# Designing a minibinder for a Bacteroidota response regulator

The target is a response regulator from Bacteroidota, or one domain of it.

Target sequence: MLIINDKVLTTCKVTDDMKSILLVDDEKVFVDGLKLLLEKHGFLVTTASNGEEGLAAFFSKPFDLVITDIRMPGNNGLQLISDVRKRNDRVKILAMSGGGYIPADDYLRISKLFGADRILSKPFLFDQLLEEINALIPN

Starting binder: MSLEELLREFGLEGLDERELRREFRKEFRRFIRDLREGRVSKRKKRLMKNLMEQMPPELMPPGFKMIMKELFD

Structure prediction before any mutation:
Amino acid sequence: MLIINDKVLTTCKVTDDMKSILLVDDEKVFVDGLKLLLEKHGFLVTTASNGEEGLAAFFSKPFDLVITDIRMPGNNGLQLISDVRKRNDRVKILAMSGGGYIPADDYLRISKLFGADRILSKPFLFDQLLEEINALIPN
Amino acid sequence: MSLEELLREFGLEGLDERELRREFRKEFRRFIRDLREGRVSKRKKRLMKNLMEQMPPELMPPGFKMIMKELFD
């Protein structure tokens, strides 16, 4: 009879195996809802409401993926992508955009130039978001 | 339930359009927080679903349809 502490590791480890996402968007209702949905699908989600808060969160702990809206007030989203990429050229970055005066497609093309790995235009289906996430940080 | 009765259940009655947009956002955020913490009854879920189905779409925040679909289906 060989007994290993596998059960203890399983009980304690839930967060250690989860992919970690930094979600940045100034629309608090959207962020709250999306966080809940992503957590139900097994992701650890940290949220921020602007680029400055997002960058601070990015420096506080490691993330597998940064998801950021690029059309936040003050161009904070594009600056965030640039600042994250200057620090870490390997973290995955998914840019999203919707609403406002500047067409979303133009902002999405610009975000690729600033270093985003993928782009997603709002509105999108949650399954579309999951497909992009799984492509960027496969399990 | 009528829209008026649903608004009363959430304390949103008697508001103009601008006030309703603001207060509904706050109520929805509270609802999401309570769902995450396991403190929402089946009745409260049904009431929120009905409210959102009857609210004019222009009062909804961006991405609302996606969130609703995933929360209640």

All structures and binding effects here are computed, not measured.

## Candidate 1

Q: Binder loop residue P62 grazes target E27 and F30, while M66, in binder helix 4, rests against target F30, F124, L125 and F126. With P62R and M66A, is the binder predicted to become less sticky?

A: No, stickier, and this becomes the parent for further substitutions. Arginine forms salt bridges with target D25 and D26, though it also nears the positive K122. Alanine keeps target F124, and its backbone hydrogen-bonds to that of F126. Charge pairing or a closer-seated helix could explain the gain.

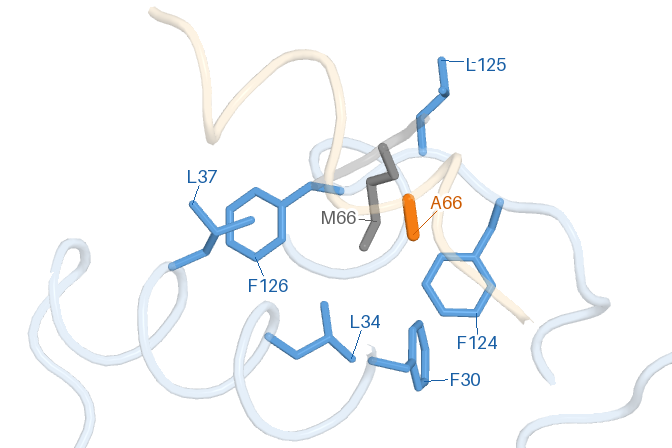
M66A beside target F30, F124 and F126, with the old side chain gray, the new one orange and target residues blue. Only one of the repeated predictions is pictured each time, with dashes for its possible hydrogen bonds; some don't hold up in repeat predictions, and the text doesn't count them.

## Candidate 2

Q: R29, in binder helix 2, touches target K28 and V29 and pairs with D32. Binder A66 meets target F124 and F126. Is predicted binding stronger or weaker with R29E and A66E?

A: Far weaker, with no reliable placement of the binder. The glutamates probably repel target D32 and bring charge into an aromatic patch.

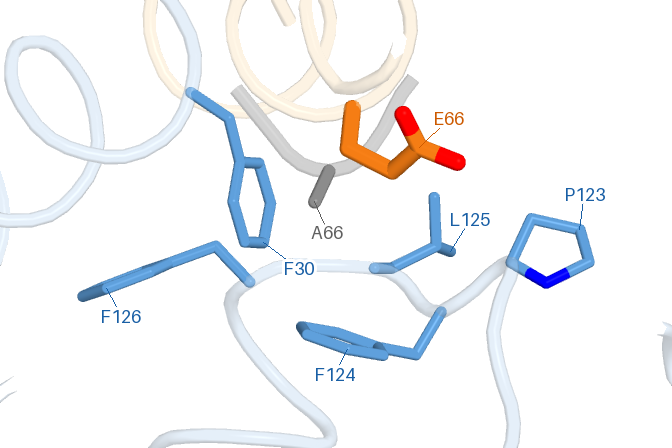
A66E overlaid on the parent's pose, near target F124 and F126.

## Candidate 3

Q: Binder R62 pairs with target D25 and D26, and L71, in binder helix 4, brushes target L36 and L37. Do R62L and L71E favour or disfavour the modelled complex?

A: They strongly disfavour it, leaving its geometry uncertain. Leucine cannot form salt bridges, and glutamate likely suits the target's leucines poorly.

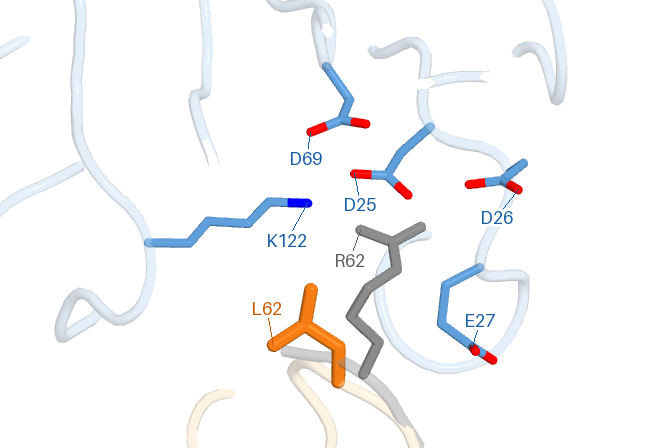
R62L overlaid on the parent's pose, near target D25 and D26.

## Candidate 4

Q: Binder R29 pairs with target D32, and I32, a turn along the same binder helix, covers target D32, G33 and L36. Do R29K and I32L reduce predicted stickiness?

A: Yes, greatly, and no convincing complex emerges. Charge and hydrophobicity are conserved, so side-chain shape or hydrogen-bond geometry may matter.

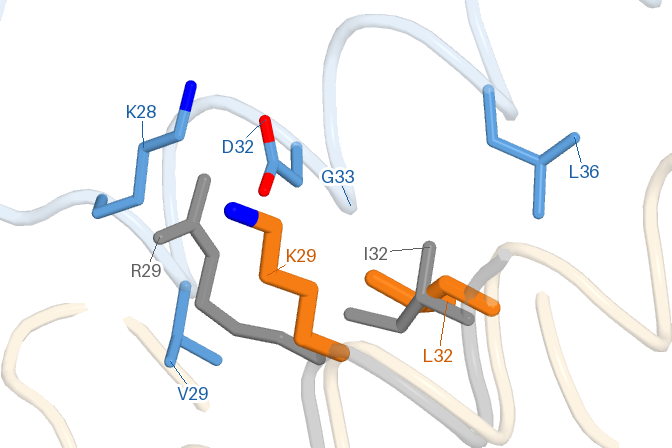
R29K and I32L with target K28, D32 and L36.

## Candidate 5

Q: R29Y and R62D replace the binder arginines that pair with target D32 and with D25 and D26, respectively. Is computed binding stronger or weaker?

A: Much weaker, without a dependable pose. Losing positive charge opposite these acids is a plausible cause.

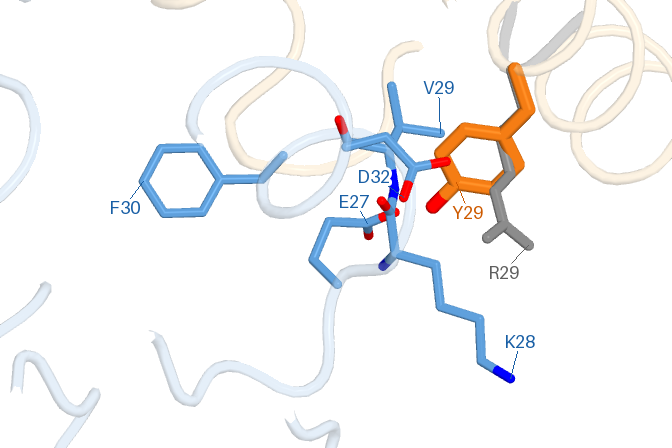
R29Y overlaid on the parent's pose, near target K28 and D32.

## Candidate 6

Q: R25, in binder helix 2, pairs with target E27 and touches V29. Binder loop residue G63 skims target F30. Is predicted complex formation favoured or disfavoured by R25Q and G63D?

A: Heavily disfavoured, with the binding mode unresolved. Glutamine gives up the charge pairing, and aspartate may crowd target F30.

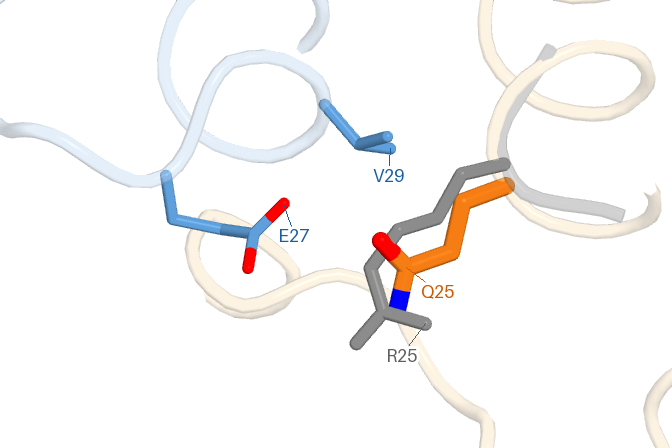
R25Q overlaid on the parent's pose, near target E27 and V29.

## Candidate 7

Q: K45, in binder helix 3, has no lasting target contact, whereas binder R62 engages target D25 and D26. Are K45H and R62D expected to make the binder less sticky?

A: Yes, less sticky. The aspartate only brushes target E27 and F30, and binder I32 loses target G33. Charge reversal beside the acidic patch seems the likelier cause.

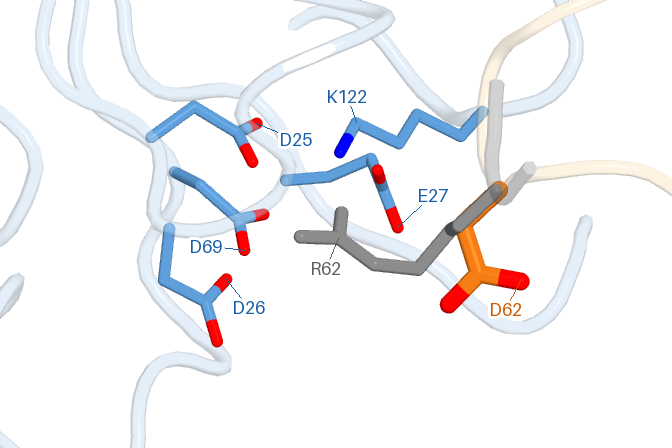
R62D with target D25, D26 and E27.

## Candidate 8

Q: F28, in binder helix 2, leans on target V29, and binder loop residue L59 makes no persistent contact. With F28M and L59I, is predicted binding stronger or weaker?

A: Much stronger, and this is the new parent. Methionine still meets target V29, while isoleucine stays off the interface. Binder R62 adds a salt bridge to target D69, and binder F64 and I67 reach target V29 and F30, respectively. Flexible methionine may let neighbours settle closer, but neither substitution is tested alone.

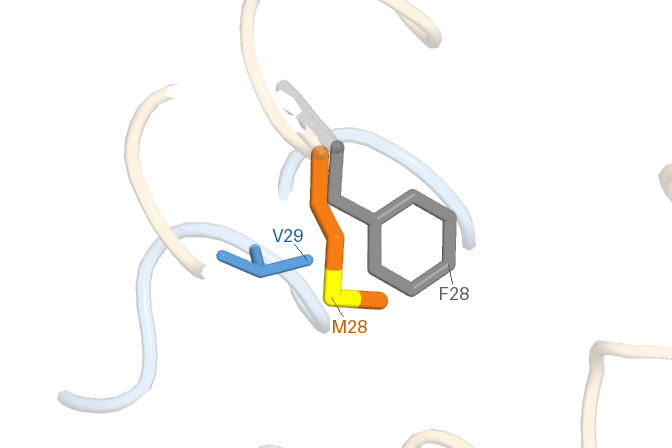
F28M with target V29.

## Candidate 9

Q: In binder helix 4, F64 touches target V29, and A66 meets target F124 and F126. Do F64Y and A66I favour or disfavour the modelled complex?

A: Neither noticeably, so the parent stays. Tyrosine leaves target V29, while isoleucine gains target F30 but loses the backbone hydrogen bond. Gains and losses may cancel.

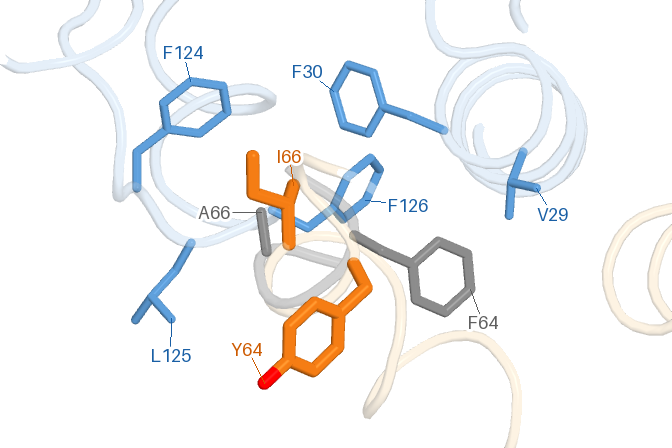
F64Y and A66I with target V29, F30 and F124.

## Candidate 10

Q: Binder I32 lies against target D32 and G33, and binder F64 against target V29. Do I32K and F64Y lower predicted stickiness?

A: Yes, sharply, and the binder cannot be placed reliably. Candidate 9 tolerates F64Y, so suspicion falls on burying lysine's charge against the target helix.

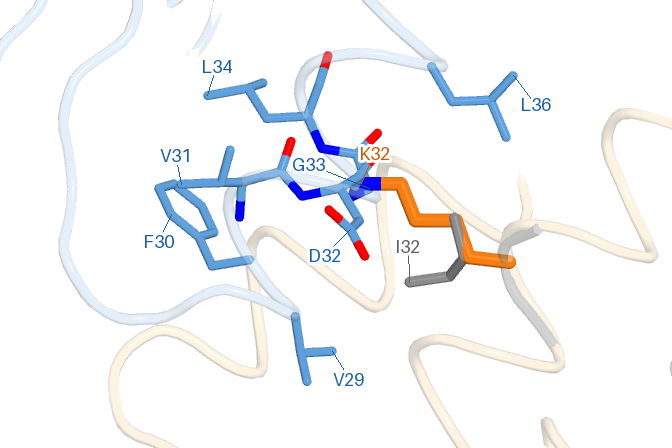
I32K overlaid on the parent's pose, near target D32 and G33.

## Candidate 11

Q: L35, in binder helix 2, contacts target L36, and binder R62 pairs with target D25, D26 and D69. Is computed binding stronger or weaker with L35G and R62H?

A: Far weaker. Glycine loses the hydrophobic contact, and histidine retains only a backbone hydrogen bond with target E27. Both losses may contribute, and glycine could also loosen the helix.

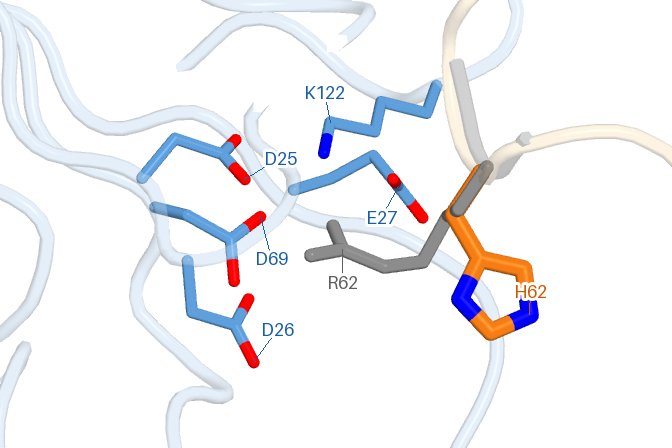
R62H with target D25, D26, E27 and D69.

## Candidate 12

Q: Binder R29 pairs with target D32, while I67, in binder helix 4, nestles among target F30, G33, L34, L37 and F126. Do R29Y and I67V favour or disfavour predicted association?

A: They greatly disfavour it. Tyrosine touches target K28 and D32 without a salt bridge, and valine misses both phenylalanines, probably because it is shorter.

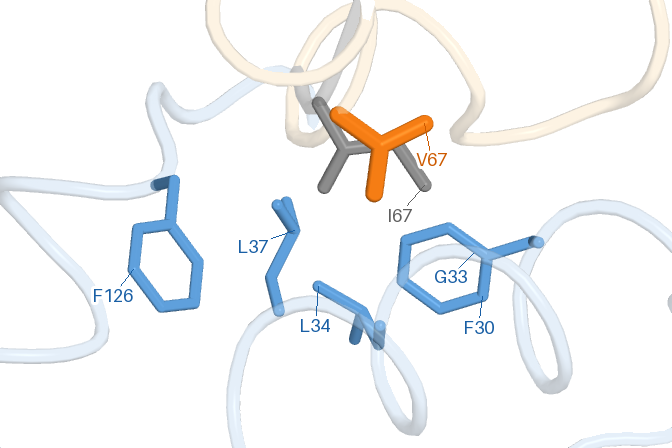
I67V with target F30, L34 and F126.

## Candidate 13

Q: Binder F64 touches target V29. E70, in binder helix 4, rests on target L37 and F126, near the like-charged D127. Are F64I and E70P predicted to make the binder less sticky?

A: No, stickier, and both are carried forward. Isoleucine keeps target V29, proline just grazes target L37 and F126, and binder I67 gains target F124. Removing an ill-placed negative charge may help. Binder R62 loses its bridges to target D25 and D26, so these appear dispensable here.

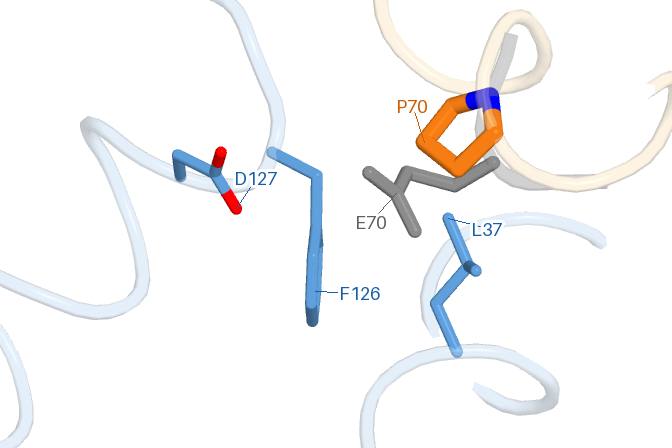
E70P with target L37, F126 and D127.

## Candidate 14

Q: Binder R25 pairs with target E27. R36, in binder helix 2, pairs with target E39 and touches L36. Is modelled binding stronger or weaker with R25E and R36Y?

A: Much weaker. The new glutamate faces target E27, suggesting repulsion. Tyrosine keeps target L36 and hydrogen-bonds to E39, but binder I32 and L71 lose that leucine.

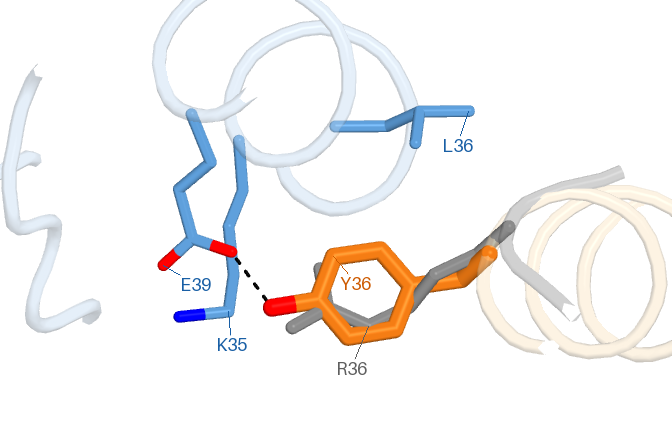
R36Y with target K35, L36 and E39.

## Candidate 15

Q: Binder I32 covers target D32, G33 and L36, and binder R36 pairs with target E39. Do I32L and R36E favour or disfavour the predicted complex?

A: Neither; it is about unchanged, and the parent stays. Leucine keeps only target D32, and glutamate sits on target L36 near the like-charged E39. The contacts do not explain this tolerance, which points to R29K as the likelier problem in candidate 4.

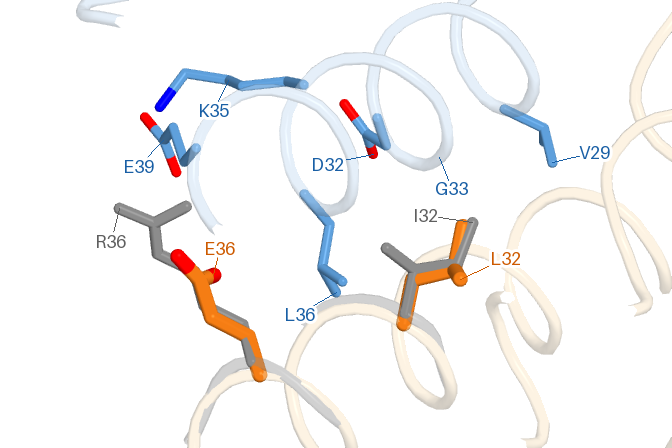
I32L and R36E with target D32, L36 and E39.

## Candidate 16

Q: Binder L35 touches target L36, and binder loop residue P61 meets target E27 and V29. Do L35V and P61A reduce expected stickiness?

A: No, it is about equal, and neither is kept. Valine still reaches target L36, and alanine retains target E27, which may be enough.

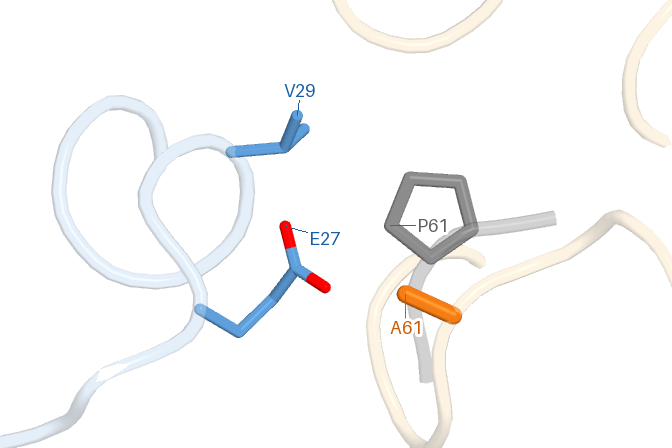
P61A with target E27 and V29.

## Candidate 17

Q: Binder R29 and R36 pair with target D32 and E39, respectively. Is predicted binding stronger or weaker with R29E and R36Y?

A: Far weaker. Glutamate touches only target K28, while tyrosine hydrogen-bonds to target E39. Every candidate replacing binder R29 fares badly, suggesting that arginine fits target D32 particularly well, though it is never changed alone.

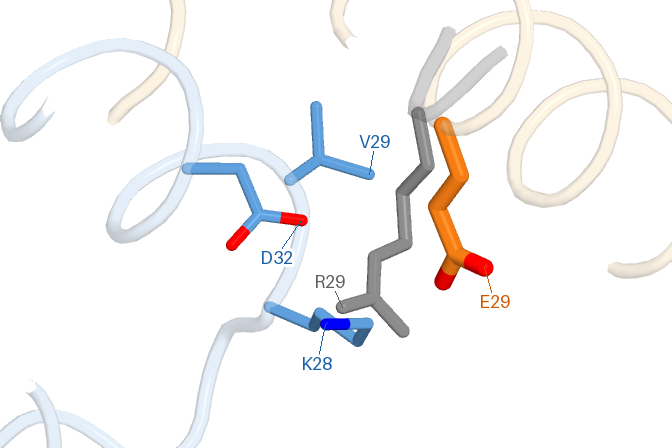
R29E with target K28, V29 and D32.

## Candidate 18

Q: Binder R36 contacts target L36 and E39, while binder R62 now merely lies near the like-charged target R71. Do R36Y and R62L favour or disfavour the computed complex?

A: They strongly disfavour it. Tyrosine keeps only target L36, leucine finds no stable partner, and binder I32 and P61 lose target L36 and E27, respectively. Tyrosine's bulk or lost long-range attraction to the acidic patch could be responsible.

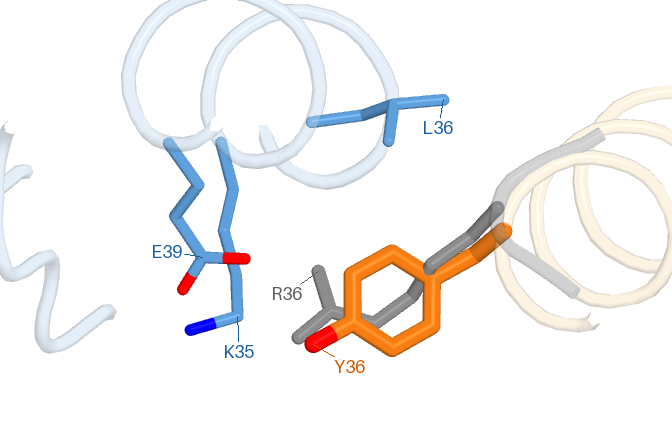
R36Y beside target K35, L36 and E39.

## What the target wants

The best predicted design is candidate 13, far ahead of the start, with a confidently modelled interface. It carries F28M, L59I, P62R, F64I, M66A and E70P.

Final binder: MSLEELLREFGLEGLDERELRREFRKEMRRFIRDLREGRVSKRKKRLMKNLMEQMPPEIMPRGIKAIMKPLFD

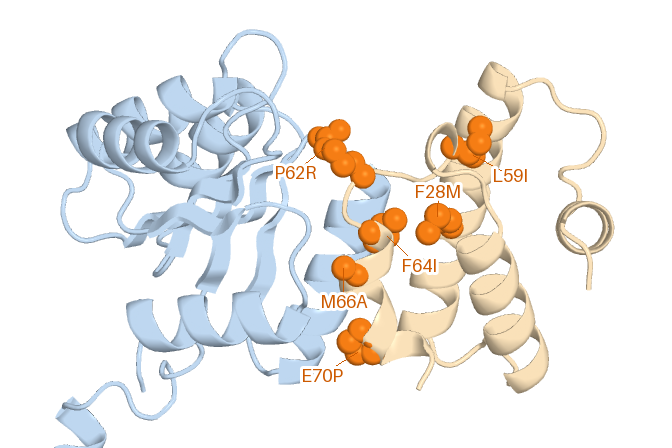
The final complex, with the target pale blue, the binder pale orange and side chains that differ from the start as orange spheres.

Substitutions come in pairs, so preferences at single positions are inferred. The predictions favour arginines at binder positions 25 and 29, facing target E27 and D32, and at 62, although its partners vary. They also favour a nonpolar binder face: M28 and I64 on target V29; I32, L35 and L71 around target L36; and I67 among target F30, L34, F124 and F126. Binder position 66 accepts alanine or isoleucine, and uncharged proline suits 70.

On the binder, the predictions argue against acids at 25, 29, 62, 63, 66 or 71, lysine at 32, glycine at 35, tyrosine at 36 and a shorter side chain at 67.